The target is a LytTR family transcriptional regulator DNA-binding domain-containing protein from Bacillota, possibly just one domain of it. Its site comprises a short helix and the neighbouring strands and loops, and the binder was a nanobody.

Target sequence: MVSFPFVGGERSLDPESIIYVQTEGHRNVFFVIEGQEEMQFRIYQRLDEIERVLLPYGFIRCHRSCLVNMRYVTEVSNYLMTISTGEVFTIPRSRYQMVKKLFREYTK

Starting nanobody: QVQLVESGGGLVQAGGSLRLSCAASGFTSSIEIMAWYRQAPGKEREWVAAIIVSVNSAKYADSVKGRFTISRDNAKNTVYLQMNSLKPEDTAVYYCYVLSGSKYWGQGTQVTVSA

Numbering is sequential along each chain, with no antibody scheme. All structures and binding effects here were computed, not measured. Each variant was made from the best design so far, the template.

## A35F+S54D

The A35F+S54D variant was predicted to bind far more weakly than the starting design, with no reliable pose. In CDR1, A35 had only grazed target S84, while S54 in CDR2 had hydrogen-bonded to the target's G35 backbone. Phenylalanine may have been too bulky, or aspartate unwelcome near the target's acidic residues.

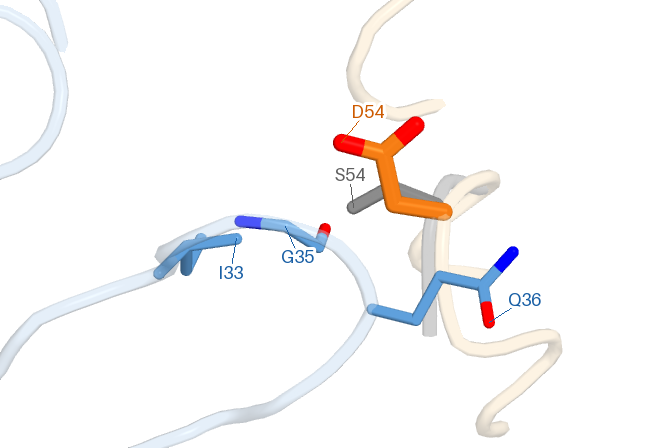
S54D on the template's pose near target I33, G35 and Q36, with the old side chain gray, the new orange and target residues blue. In every panel, a dashed line is a polar contact in that particular model; the description keeps to bonds found in a majority of the models.

## I52D+K103R

I52D+K103R rendered the binder much less potent in the prediction, and its placement became uncertain. I52 in CDR2 had rested against target I33, E38 and T85, an awkward setting for a carboxylate. K103 in CDR3 had hydrogen-bonded to the target's M70 and V73 backbone, and its share of the loss was unresolved.

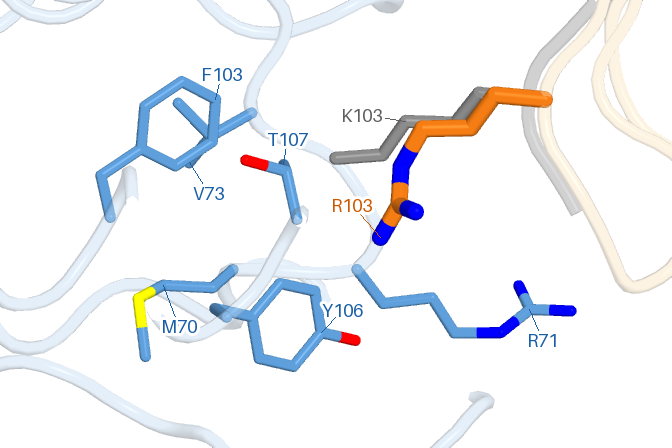
K103R on the template's pose near target M70, R71 and V73.

## A35F+A50N

For A35F+A50N, the computed verdict was strongly unfavorable, and no dependable complex emerged. Both alanines, including A50 in CDR2, had lain just within reach of target S84, so larger side chains may have crowded that loop.

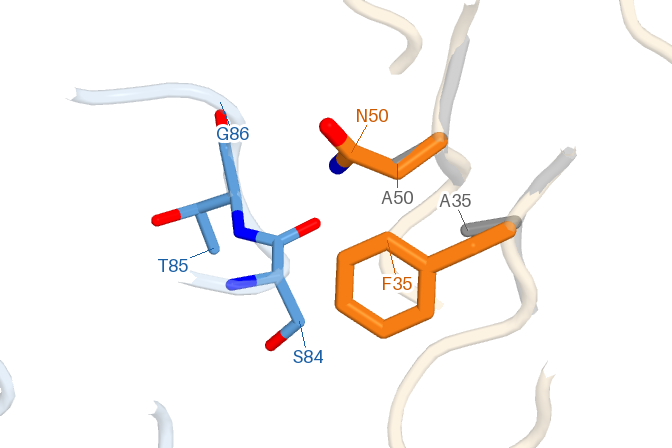
A35F+A50N on the template's pose near target S84, T85 and G86.

## I33E+S57D

Predicted affinity following I33E+S57D turned out far lower, without a settled pose. Binder I33 had packed against target Y72 and S84, and S57 in CDR2 had hydrogen-bonded to target E38. The new acids plausibly spoiled a nonpolar contact and repelled E38, respectively.

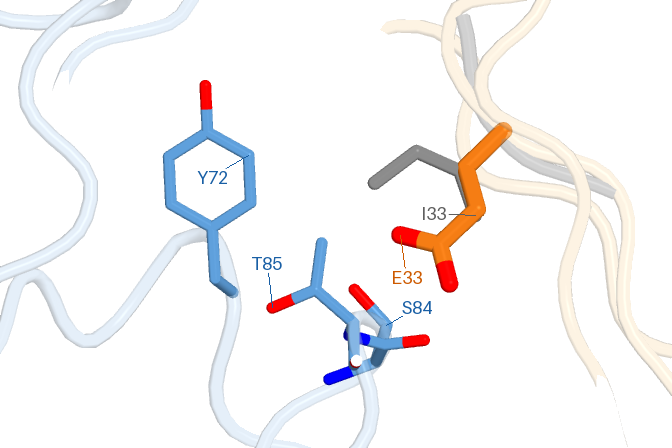
I33E on the template's pose near target Y72, S84 and T85.

## Y97D

Computed against the template, Y97D was sharply negative for binding, and the model could not place it convincingly. This CDR3 tyrosine had lain against target T74 and S84. A short, charged aspartate presumably could not replace the ring's broad packing surface.

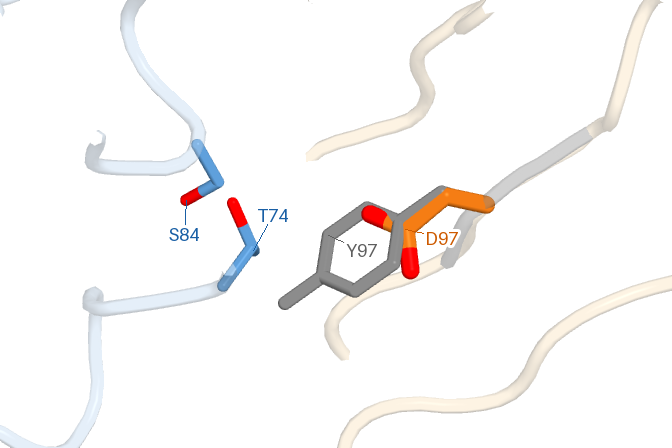
Y97D on the template's pose near target T74 and S84.

## S54D+K103F

With S54D+K103F, modelled binding was severely compromised and the pose undefined. Phenylalanine could not reproduce K103's hydrogen bonds to the target backbone, but S54D had also appeared in an earlier loss, so either could have been responsible.

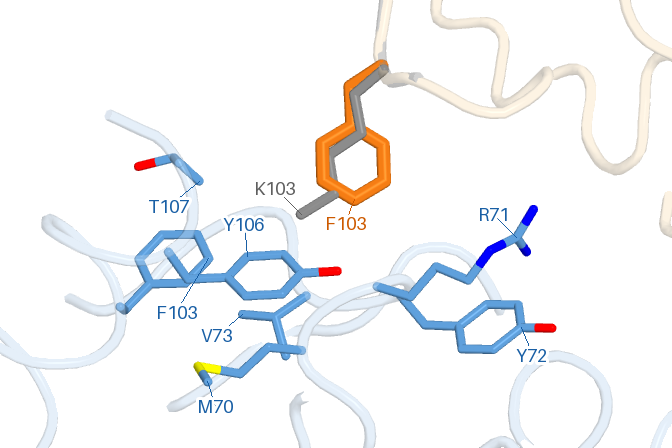
K103F on the template's pose near target M70, R71, Y72 and V73.

## S57R+K59R

The S57R+K59R variant was predicted to be the stronger binder and became the template. In CDR2, R57 replaced serine's hydrogen bond to target E38 with packing and a salt bridge. R59 kept lysine's bridge to E38, added target E87 and hydrogen-bonded to the T85 backbone, although binder I52 lost touch with E38. Long side chains with broad guanidinium groups appeared to suit this acidic patch.

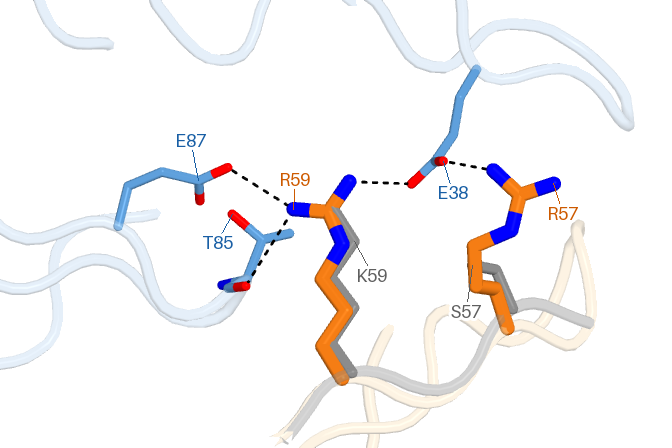
S57R+K59R near target E38, T85 and E87.

## E32D+R57H

E32D+R57H left the modelled binder much less potent. D32 in CDR1 preserved glutamate's salt bridge to target R71, whereas H57 offered target E38 only a hydrogen bond. Losing arginine's charge and packing was the more visible cost, though the shorter acid may have contributed.

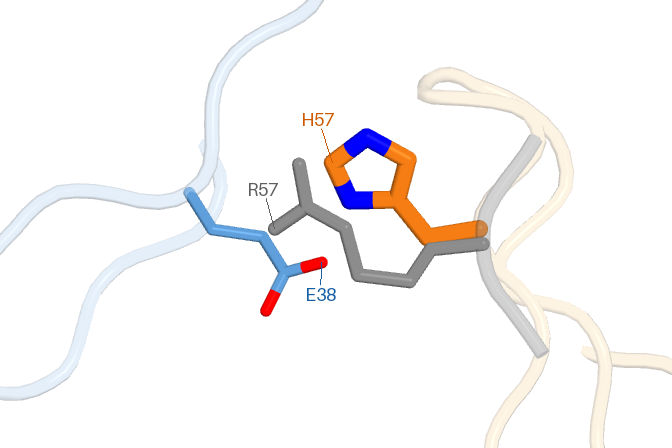
R57H beside target E38.

## E32K+S54R

The predicted verdict on E32K+S54R was heavily unfavorable, with no trustworthy pose. Lysine put a positive charge where E32 had paired with target R71, making repulsion a likely cause. The effect of arginine near target G35 could not be separated.

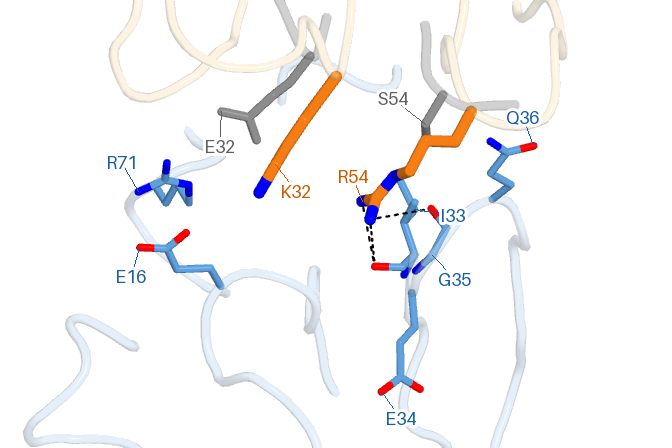
E32K+S54R near target I33, G35, Q36 and R71.

## Y97R

Computed affinity after Y97R came out far lower, and the docking was again uncertain. Like aspartate, arginine did not stand in for the ring against target T74 and S84, suggesting a need for flat, uncharged bulk.

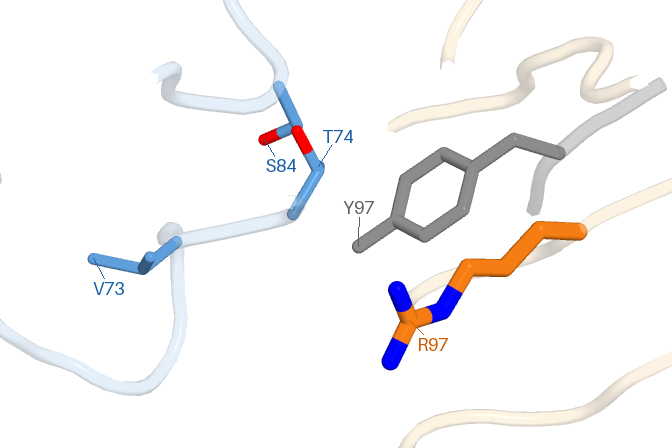
Y97R near target V73, T74 and S84.

## I33V+A35L

Against the template, I33V+A35L was computed to be strongly negative for binding, without a credible pose. Valine shortened the side chain that had met target Y72 and S84, while leucine enlarged one with no persistent target contact. Both were hydrophobic, so shape probably mattered.

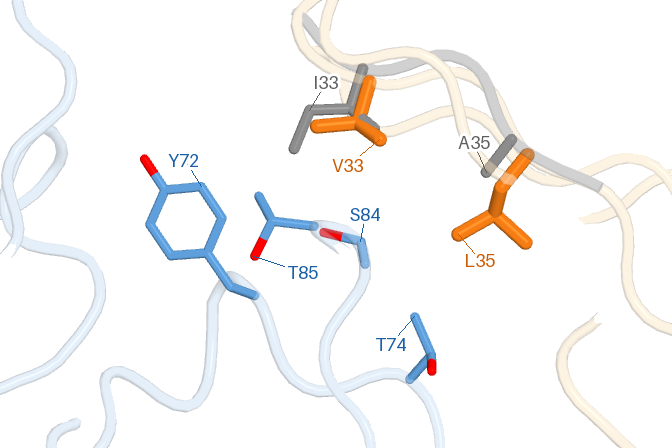
I33V+A35L near target Y72, T74, S84 and T85.

## V55A+Y97G

V55A+Y97G would probably compromise binding badly, according to the model, which found no convincing placement. V55 in CDR2 had nestled against target Q36, E37 and E38. Removing the Y97 ring was likely costly already, leaving valine's own importance open.

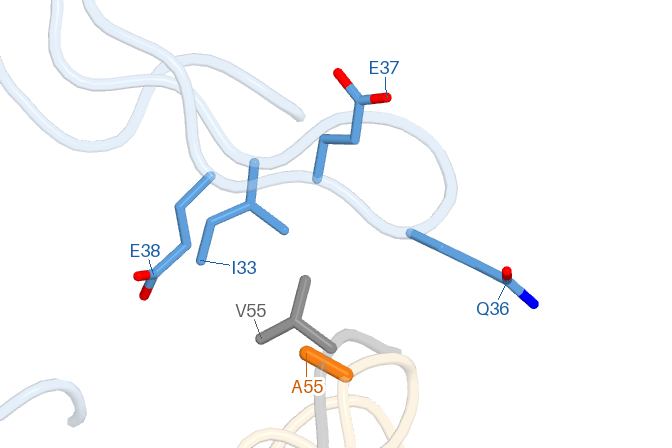
V55A on the template's pose near target Q36, E37 and E38.

## I52L+S54K

The I52L+S54K variant was the stronger binder by prediction and was carried forward. L52 stayed against target T85, while K54 gave up serine's hydrogen bond to the G35 backbone and leaned on target I33, which I52 had contacted. Better nonpolar fit was conceivable, but the contacts did not clearly explain the gain.

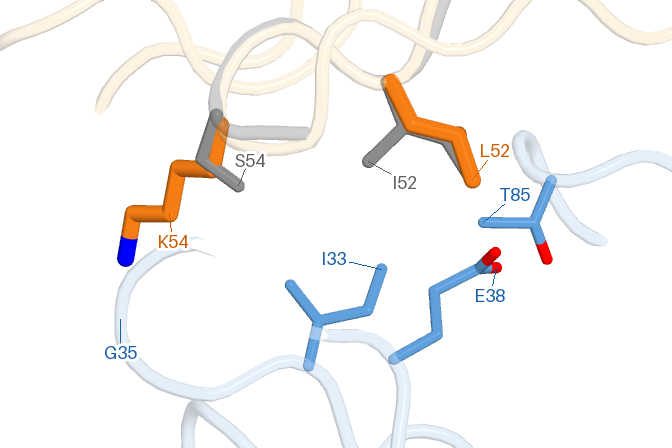
I52L+S54K near target I33, G35, E38 and T85.

## K103Q

K103Q made the binder more potent in the model and joined the template. Glutamine hydrogen-bonded to the backbone of target R71 and V73, where lysine had used M70 and V73, and binder Y97 gained a hydrogen bond to target S84. A neutral amide may have satisfied the backbone without bringing positive charge near R71.

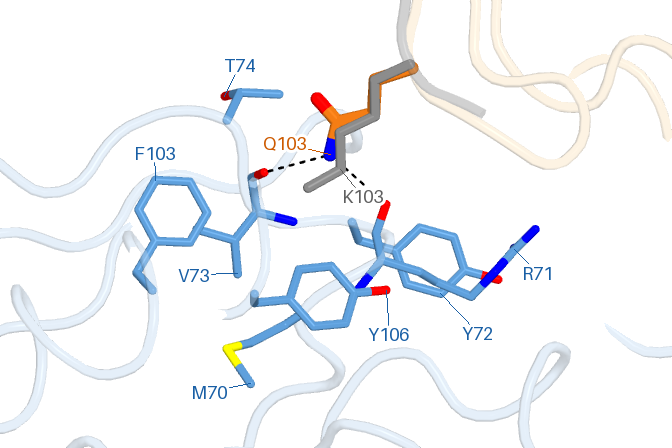
K103Q near target M70, R71, Y72 and V73.

## R57E+Y97N

For R57E+Y97N, the modelled verdict was unfavorable. E57 turned the salt bridge with target E38 into a meeting of like charges, and N97 only brushed target T74 and S84. Binder Q103 also traded its V73 hydrogen bond for one to S84. The complex still had a pose, so the ring was not strictly required for docking.

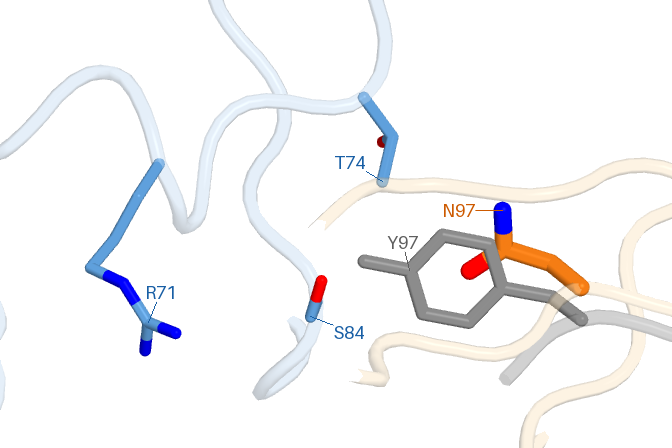
Y97N near target R71, T74 and S84.

## L99I

Predicted affinity following L99I turned out far lower. In CDR3, isoleucine kept leucine's contact with target Y72 and added R71, but the salt bridge from framework R45 to target E75 disappeared, as did Y97's hydrogen bond to S84. Branching nearer the backbone may have shifted how the nanobody sat.

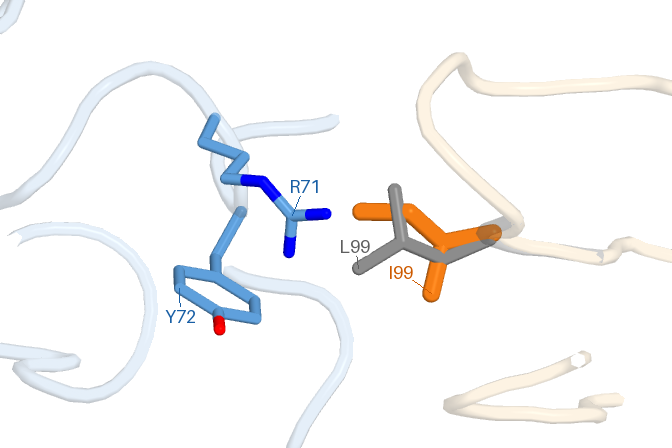
L99I near target R71 and Y72.

## Q103R

Computed against the template, Q103R was negative for binding. Arginine retained the backbone hydrogen bonds to target R71 and V73 and added M70, yet those from Y97 to target S84 and framework E44 to target S77 were lost. As with lysine, a long cation near R71 seemed less suitable than glutamine.

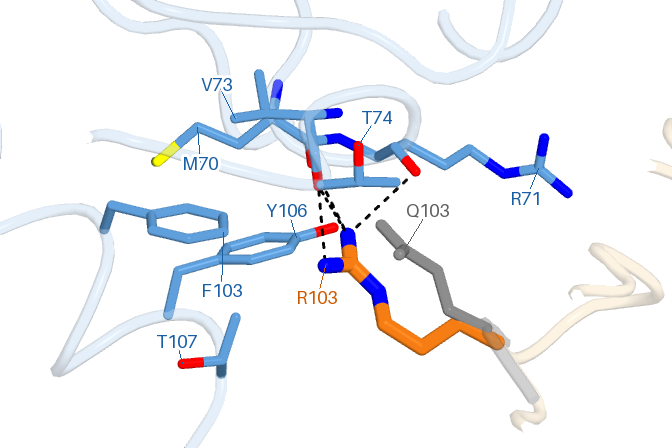
Q103R near target M70, R71 and V73.

## K54S

With K54S, predicted binding was essentially untouched, and the template kept its lysine. Serine regained the hydrogen bond to the target's G35 backbone in place of packing on target I33. This suggested that I52L had supplied most of the earlier joint gain.

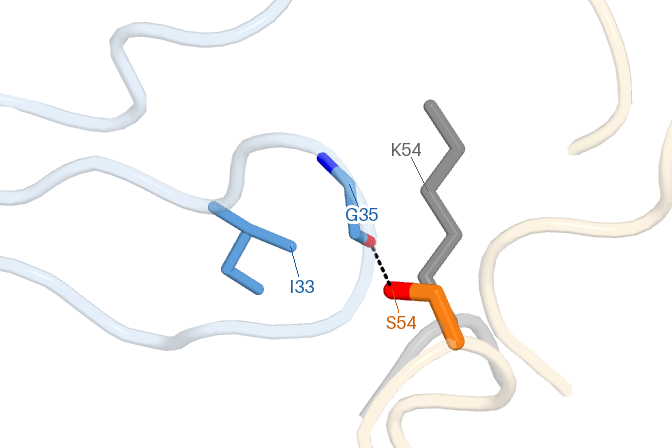
K54S near target I33 and G35.

## What the target wants

The best design carried I52L+S54K+S57R+K59R+K103Q and was predicted to bind far better than the start, with a confidently modelled interface.

Final sequence: QVQLVESGGGLVQAGGSLRLSCAASGFTSSIEIMAWYRQAPGKEREWVAAILVKVNRARYADSVKGRFTISRDNAKNTVYLQMNSLKPEDTAVYYCYVLSGSQYWGQGTQVTVSA

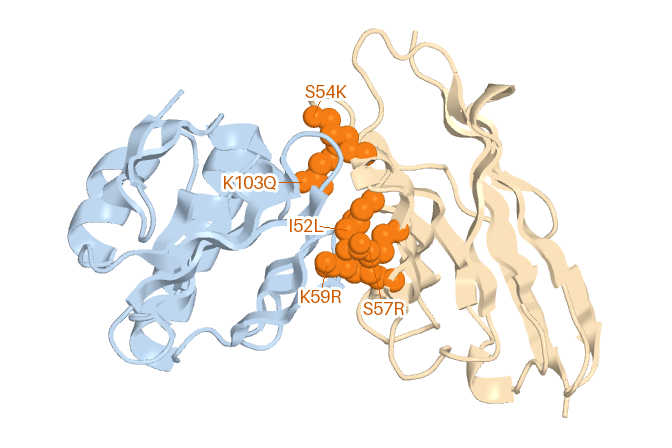
The whole final complex, with the target pale blue, the binder pale orange and side chains differing from the start as orange spheres.

The predictions favored charge matching: arginines at binder positions 57 and 59, introduced together, facing target E38 and E87, and glutamate at 32 facing target R71. Along the target backbone at R71 and V73, neutral Q103 outdid lysine and arginine.

Between these polar contacts, they favored close packing from the binder's aromatic Y97 and aliphatic I33 and L99, around target Y72, T74 and S84. Binder L52 and V55 continued that packing toward target T85 and E38, while position 54 accepted serine or lysine. Framework Y37, W47 and W105 also carried the interface but were never varied.

The clearest things to avoid were charged residues at binder position 97 and isoleucine at 99. Acids at 33, 52, 54 or 57, lysine at 32 and larger side chains at 35 or 50 also accompanied predicted losses, though only in paired replacements.